# Tuning a minibinder against a luciferase domain-containing protein

The target is a luciferase domain-containing protein from Solirubrobacterales, and the sequence shown may be a single domain of it. The site spans strands, loops and helices, and mixes aromatic side chains with charged ones, mostly arginine and lysine.

Target sequence: MTETRPAGERIIEEVTSWPGVTAGPGDRGELSLRLGRRELGHLHGDHALHIGFPKTVWHELYDAGRIGYHPVFPGKPGYAARRIETEDDVQDAIALLRLNYDRALARHGLPAEEDHPSTASSDPSRFSGSS

Starting binder, 86 residues: MSSIERIYESLKTYKEKLDSSEGDEYYDQFDRLIKSILKEAERNGSLSSEEYHLALMVDFVLRMTGDDDEELDDAIKDLKKYLESQ

Computed backbone of the complex, before any changes:
Amino acid sequence: MTETRPAGERIIEEVTSWPGVTAGPGDRGELSLRLGRRELGHLHGDHALHIGFPKTVWHELYDAGRIGYHPVFPGKPGYAARRIETEDDVQDAIALLRLNYDRALARHGLPAEEDHPSTASSDPSRFSGSS
Amino acid sequence: MSSIERIYESLKTYKEKLDSSEGDEYYDQFDRLIKSILKEAERNGSLSSEEYHLALMVDFVLRMTGDDDEELDDAIKDLKKYLESQ
């Protein structure tokens, strides 16, 4: 039987494949997924996605059973968590993050290219070997 | 100026600037302010429980709602309501 990679690794691999997305550490040991400076959501190991939505979107997702309350703010719309136990949970966590990616992309566009300035110029003056 | 008043004014400024070329700079300033206030409160109890919860709410709105206008406006309104009640 082939080994199944941890859920968190699979989610991170997919989401960081989206243009402009990076992964990095958060303040409390979580793994933050961002489009530029805007957080799409964050993972606690392989077992929980914590994520936020505008209240209208939040209610739709909650009524559909796709999210629960965030443990820090029980009973408060806008803050969400999704437990990750099954393959369906992995796929839905990716879909939830995609909602935030699409919203952030529509508002802010891709991060600026100066974070990765091009050095692909073939300018011969850059190869002054007598220096 | 109280910590909550500082958060309120900084959030209003961020919302005004977030789509400008300075938006990322104002995000960083605001994020550092909130983190500093929360860290001090956790270290020495400089905020009441209600104030701590407000600051934590703003921190989560900033990080988790993708700069949604309605959510930012709601956070500004909650901060204003608190300040007016003091």
């Amino acid at each position: 039987m082939t080994e199944t990679r941890p859920a968190g690794e699979r989610i991170i691999e997919e989401v960081t494949s989206w243009p402009g997305v990076t992964a990095g550490p958060g303040d409390r040991g979580e793994l933050s997924l961002r489009l530029g400076r805007r957080e799409l959501g964050h993972l606690h190991g392989d077992h929980a996605l914590h994520i936020g939505f505008p209240k209208t979107v939040w209610h739709e997702l909650y009524d559909a059973g796709r999210i629960g309350y965030h443990p820090v703010f029980p009973g408060k719309p806008g803050y969400a968590a999704r437990r990750i136990e099954t393959e369906d949970d992995v796929q839905d966590a990716i879909a939830l993050l995609r909602l935030n990616y699409d919203r952030a992309l529509a508002r802010h566009g891709l991060p600026a290219e100066e974070d990765h300035p091009s050095t692909a110029s073939s300018d011969p003056s850059r190869f002054s070997g007598s220096s | 100026m109280s910590s909550i008043e500082r958060i309120y004014e900084s959030l209003k400024t961020y919302k005004e600037k977030l789509d400008s070329s300075e938006g990322d700079e104002y995000y960083d300033q605001f994020d550092r302010l909130i983190k500093s206030i929360l860290k001090e409160a956790e270290r020495n109890g400089s905020l009441s429980s209600e104030e701590y919860h407000l600051a934590l709410m703003v921190d989560f709105v900033l990080r988790m709602t993708g700069d949604d206008d309605e959510e930012l406006d709601d956070a500004i309104k909650d901060l204003k309501k608190y300040l007016e009640s003091q």

All structures here, and all gains, losses and ties, are computed estimates and not measurements. Each round mutates the working design, the best binder so far. Residues belong to the binder unless identified as the target's.

## Round 1: D19N, D24N, G66P

What happens when two aspartates become neutral and a loop glycine becomes proline?

Result: The mutations are predicted to be tolerated, and the start remains the working design. Asn19 loses the salt bridge to target Arg107, and Asn24 those to target Arg37 and Arg38. A new bridge from Asp67 to target Arg107 may partly compensate.

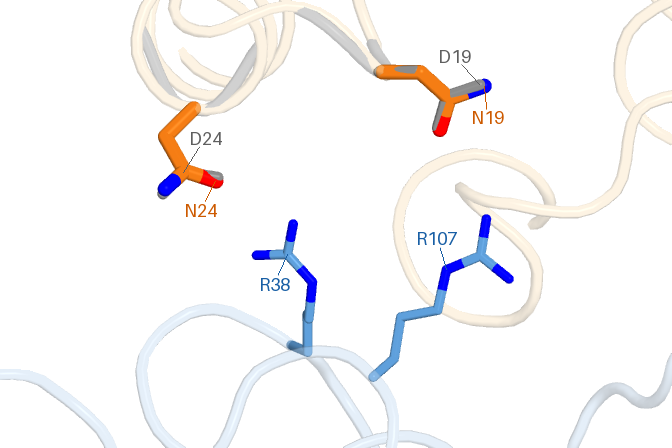
D24N and D19N near target Arg38 and Arg107, with the old binder overlaid on the new pose, old side chains gray, new ones orange and target residues blue. Here and below, any dashes link polar atoms that lie close in one sampled model; some don't hold up in repeat predictions, and the text doesn't count them.

## Round 2: M57G, E71R

How does removing a side chain and reversing a charge affect the design?

Result: Computed binding holds about level, and neither mutation is kept. Arg71 trades glutamate's salt bridge with target Lys55 for contact with target Gly52 and Phe53. Gly57 replaces methionine's faint contacts with a backbone hydrogen bond to target Tyr79. Gains may offset losses.

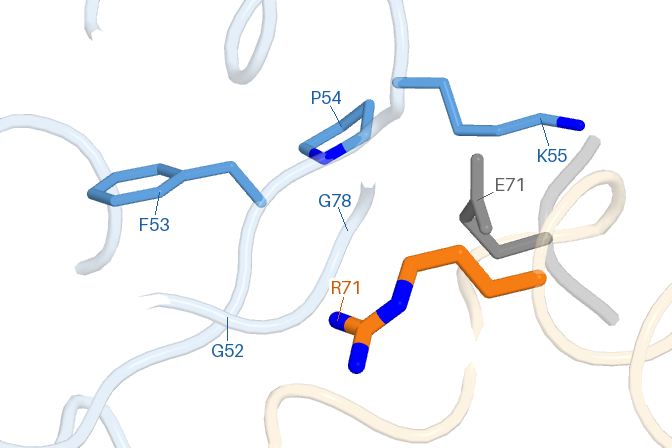
E71R beside target Gly52, Phe53, Pro54 and Lys55.

## Round 3: L18E, L56D, F60L

What follows from adding acids and replacing an aromatic ring with leucine?

Result: The variant scores far below the working design and is dropped. Glu18 pairs with target Arg38 and Arg107, and Asp56 with target Arg28, but Asp24 and Asp28 lose salt bridges. Leu60 misses target His70 and Tyr79, which phenylalanine reaches. The new charge pairs apparently cannot cover these losses.

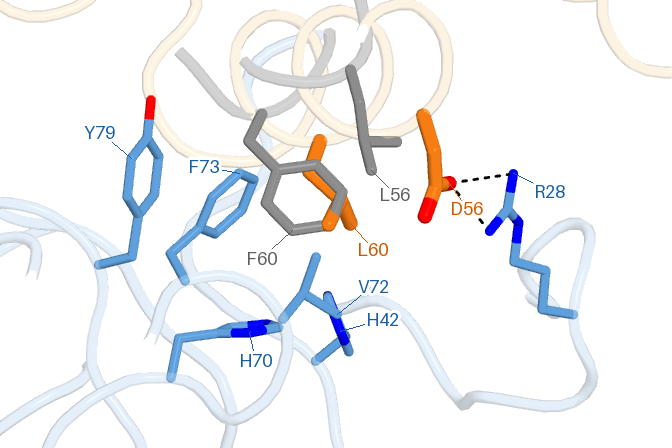
F60L and L56D with target Arg28, His70, Val72, Phe73 and Tyr79.

## Round 4: L18W, L56V

What if one leucine grows and another shrinks?

Result: Computed binding goes down, so both leucines stay. Trp18 rests against target Arg107 and Val56 against target Phe73, which the leucines only graze. However, the salt bridges from Lys35 to target Asp27 and from Asp69 to target Arg107 disappear, possibly outweighing that packing.

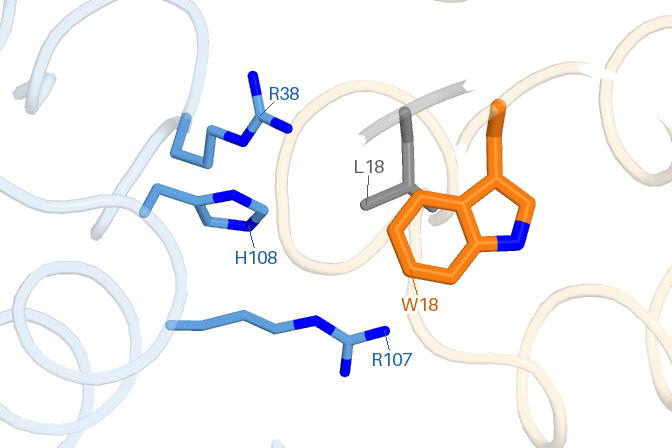
L18W near target Arg38, Arg107 and His108.

## Round 5: L56I, V61Y, D74Q

How do a leucine isomer, an added ring and a neutralized acid fare?

Result: The set is predicted to be damaging and is discarded. Ile56 meets target Phe73, but Tyr61 loses valine's close fit with target Tyr79, and Gln74 gives up the salt bridge to target Lys55. The binder also shifts, perhaps to accommodate the ring.

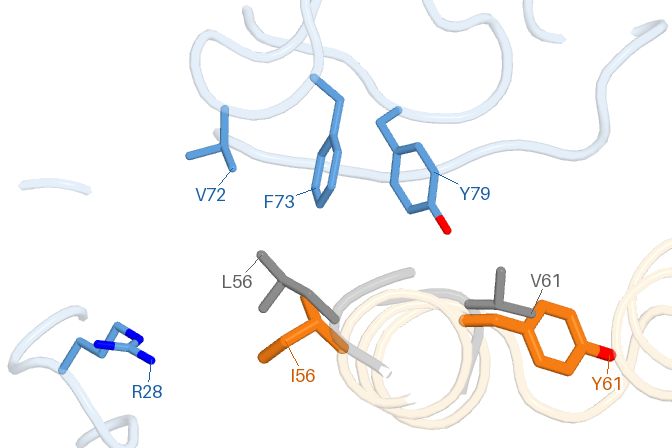
L56I and V61Y with target Arg28, Val72, Phe73 and Tyr79.

## Round 6: V61A, D69E

What comes of trimming a valine and lengthening an acid?

Result: This pair scores below the working design and is not kept. Alanine seems too short to match valine's contact with target Tyr79. Glu69 retains its charge but loses aspartate's salt bridge to target Arg107.

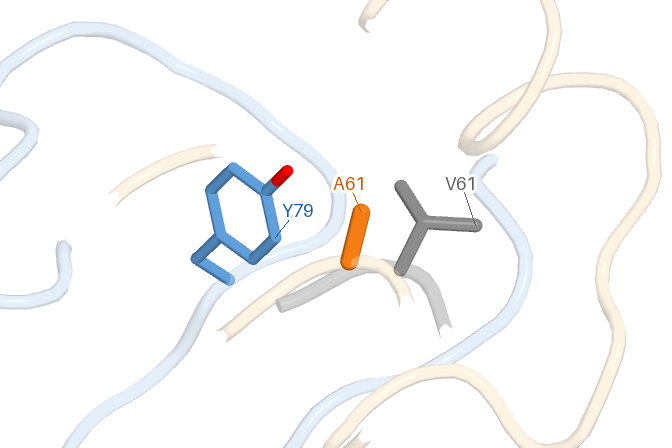
V61A beside target Tyr79.

## Round 7: Y14F, D69E

What if the same longer acid accompanies removal of a hydroxyl?

Result: Computed binding is about unchanged, and the working design stands. Phe14 cannot make tyrosine's hydrogen bond to target Arg38, and Glu69 again lacks its bridge. Both contacts look dispensable, which points to V61A as the likelier cost in round 6.

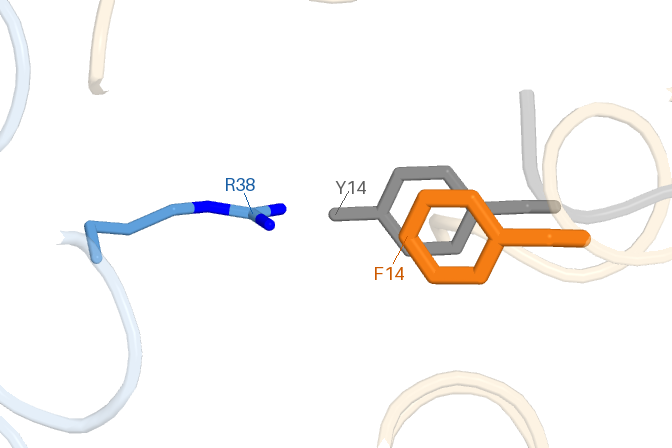
Y14F beside target Arg38.

## Round 8: F60L, D69E

How does leucine at position 60 fare alongside that longer acid?

Result: The combination is predicted to be damaging and is dropped. Phe60 nestles among target His70, Val72, Phe73 and Tyr79, whereas leucine holds only target Phe73. Since D69E is tolerated in round 7, losing the broad, flat ring is the probable cause.

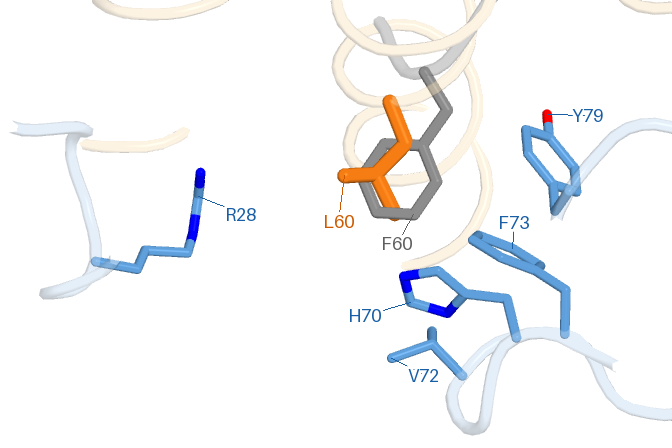
F60L with target His70, Val72, Phe73 and Tyr79.

## Round 9: K35A, D67Y

What happens when charged residues give way to alanine and tyrosine?

Result: The variant scores about level and is not adopted. Ala35 loses the salt bridge to target Asp27. Tyr67 gives up aspartate's polar links to target Arg38, Arg107 and His108, but lies against target Arg38, Asn100, Arg103 and Ala104 and hydrogen-bonds to the backbone of target Glu39, plausibly an even exchange.

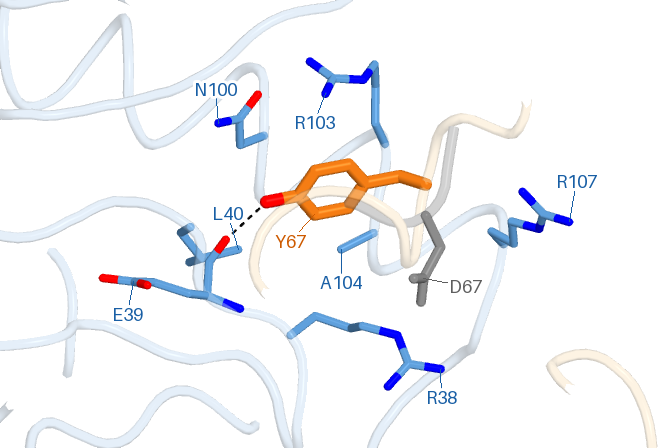
D67Y among target Arg38, Glu39, Asn100, Arg103 and Ala104.

## Round 10: F60E, V61W

What do a neighboring glutamate and tryptophan do in helix 3?

Result: Computed binding goes down sharply, and both are discarded. Glu60 keeps only target Phe73 of phenylalanine's partners, and Trp61 merely brushes target Tyr79. Placing a charge in a largely nonpolar patch is probably costly, though tryptophan's bulk may contribute.

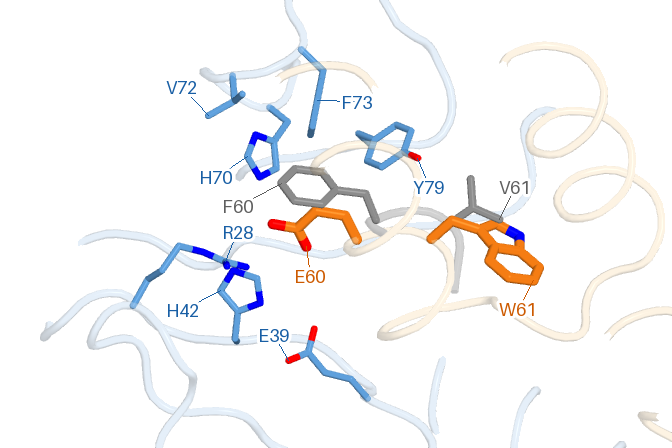
F60E and V61W with target His70, Val72, Phe73 and Tyr79.

## Round 11: M57F, T65D, D68I

How does the design respond to a new ring, a new acid and a nonpolar loop residue?

Result: The trio is predicted to be severely damaging and is dropped. Phe57 gains contact with target Phe73, Lys76 and Tyr79, and Ile68 still meets target Pro54. Asp65 loses threonine's backbone hydrogen bond to target Arg103 and finds no steady partner. Its charge may be unwelcome, but the contacts alone do not explain so large a fall.

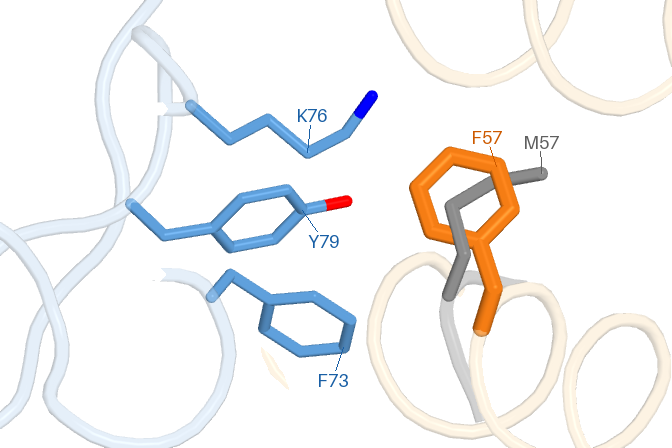
M57F against target Phe73, Lys76 and Tyr79.

## Round 12: L56M, T65L

What do methionine and leucine bring to helix 3?

Result: Computed binding goes up, and this becomes the working design. Leu65 exchanges the hydrogen bond to target Arg103 for packing against target Gly52 and Phe53, while Met56 settles against target Arg28. Met57 and Phe60 also gain contacts. Broader nonpolar packing is a plausible reason, though neither mutation is tested alone.

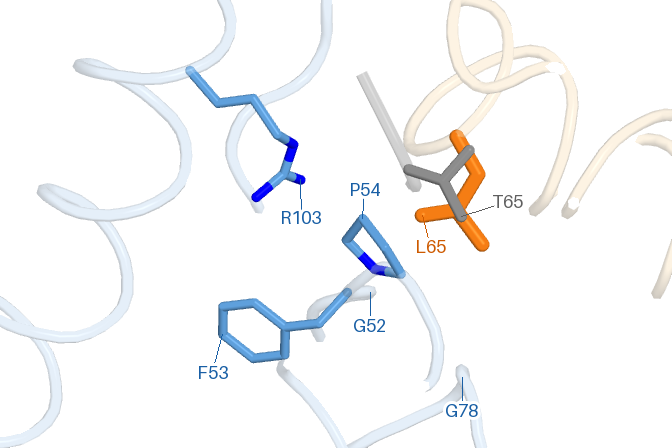
T65L with target Gly52, Phe53, Pro54 and Arg103.

## Round 13: L65Y, K80E

What if position 65 takes a tyrosine while a helix 4 charge is reversed?

Result: The pair scores below the working design and is set aside. Tyr65 adds contact with target Pro54 and Gly78, plus hydrogen bonds to the target backbone, while Met64 loses target His42. Position 80 has no steady target contact either way. The contacts offer no clear explanation.

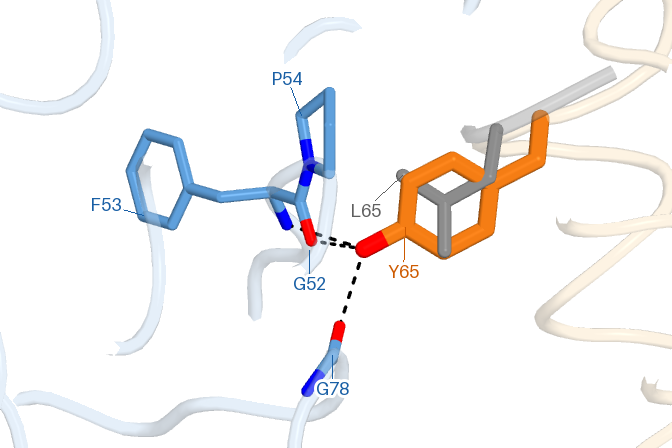
L65Y beside target Gly52, Phe53, Pro54 and Gly78.

## Round 14: M56L, L65F, E71M

How does restoring Leu56 combine with a ring at 65 and methionine at 71?

Result: The set is predicted to be advantageous and is carried forward. Leu56 keeps contact with target Arg28, and Phe65 extends to target Gly78. Met71 replaces glutamate's polar bonds to target Lys55 with packing against that lysine and target Tyr79. Covering more nonpolar surface may explain the gain.

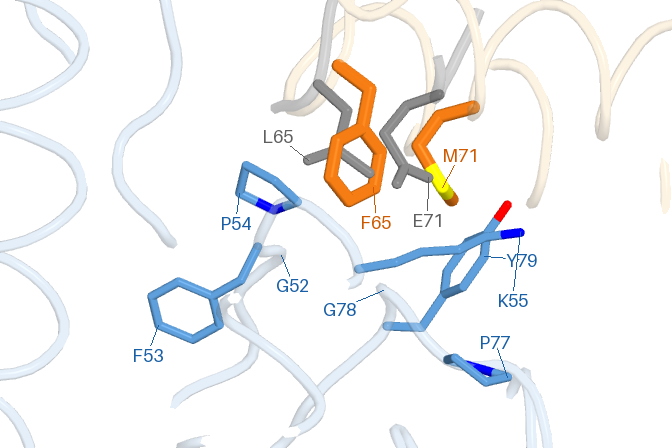
L65F and E71M with target Gly52, Phe53, Lys55, Gly78 and Tyr79.

## Round 15: Y27E, K35H, F65W

What follows from a larger ring at 65 and altered charges in helix 2?

Result: Computed binding goes down, leaving the working design as it is. Glu27 forms salt bridges with target Arg37 and Arg38, and His35 hydrogen-bonds to target Asp27. Trp65 reaches target Tyr79 while Met71 loses target Lys55 and Tyr79, suggesting that tryptophan crowds out the methionine.

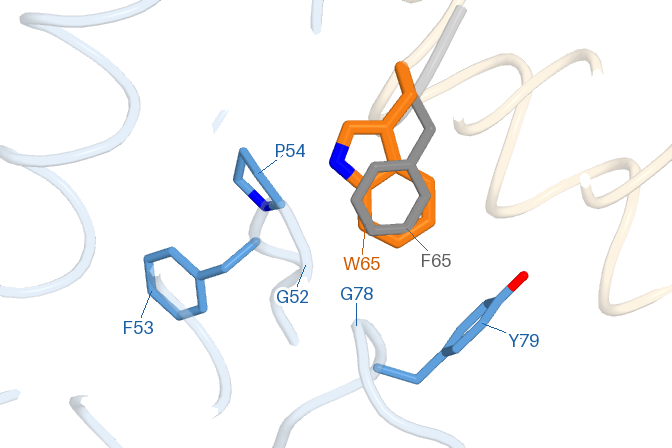
F65W near target Gly52, Phe53, Gly78 and Tyr79.

## Round 16: E42L, D74N

What happens when acids in helices 2 and 4 become neutral?

Result: The change is predicted to be damaging, so both acids stay. Leu42 loses the salt bridge to target Arg28, and Asn74 the one to target Lys55. At least one of these charge pairs probably matters.

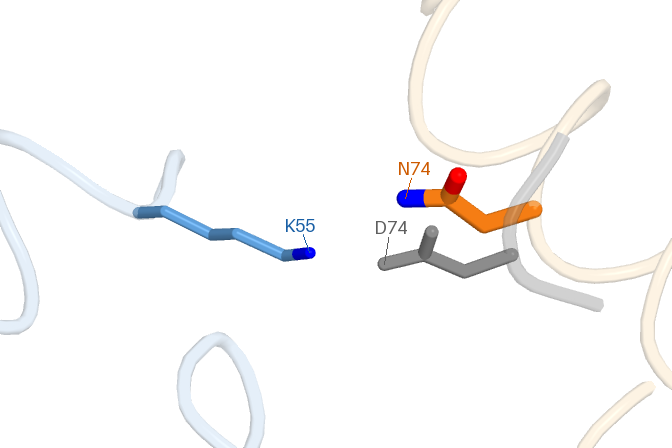
D74N beside target Lys55.

## Round 17: Y26A, F65L

What if a helix 2 tyrosine is trimmed and position 65 returns to leucine?

Result: This variant scores above the working design and replaces it. Leu65 keeps target Gly52 and Phe53 and swaps target Gly78 for target Pro54. Asp19 regains its bridge to target Arg107, and Met64 its contact with target His42. Leucine may fit more easily, although Y26A, with no steady target contact, could act indirectly.

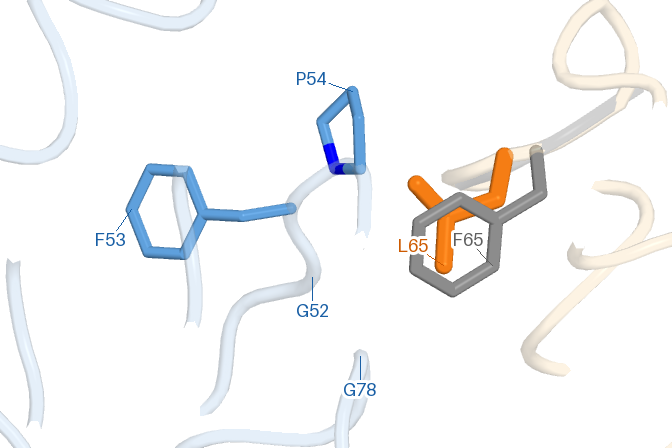
F65L with target Gly52, Phe53, Pro54 and Gly78.

## The final design

The best design overall comes from round 17 and differs from the start by Y26A, T65L and E71M. It scores far above the start, and its interface is predicted with confidence.

Final sequence: MSSIERIYESLKTYKEKLDSSEGDEAYDQFDRLIKSILKEAERNGSLSSEEYHLALMVDFVLRMLGDDDEMLDDAIKDLKKYLESQ

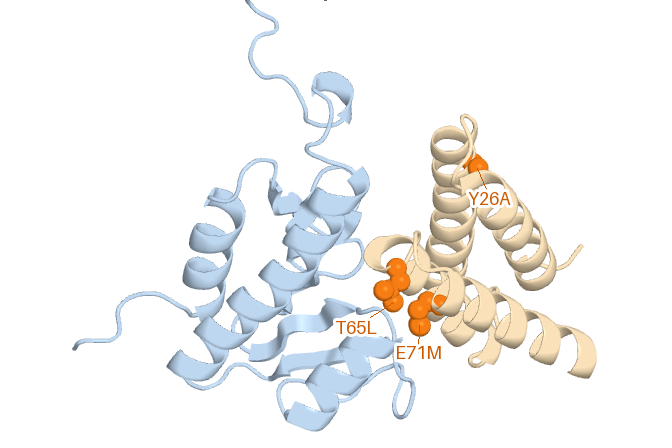
The final complex, with the target pale blue, the binder pale orange and side chains that differ from the start as orange spheres.

## What this target wants from a binder

The predictions favor a nonpolar center on helix 3. Position 60 suits phenylalanine, whose ring meets target Ile51, Gly52, His70, Phe73 and Tyr79. Compact Val61 sits against target Tyr79, flanked by Met57 and by Met64, which lies along the target's strands but is never varied. A medium-sized nonpolar residue at 65 covers target Gly52 to Pro54, and flexible Met71 extends the patch, though both arrive alongside other mutations.

Around this center, the predictions favor acids facing basic residues, notably Glu42 by target Arg28 and Asp74 by target Lys55. The polar contacts of positions 14, 19, 24 and 69 appear more expendable.

The modelled results argue against leucine or glutamate at 60, alanine or large rings at 61, and aspartate, tyrosine or tryptophan at 65, each seen only in combination. Extra contacts alone do not guarantee better predicted binding, especially when existing ones are lost.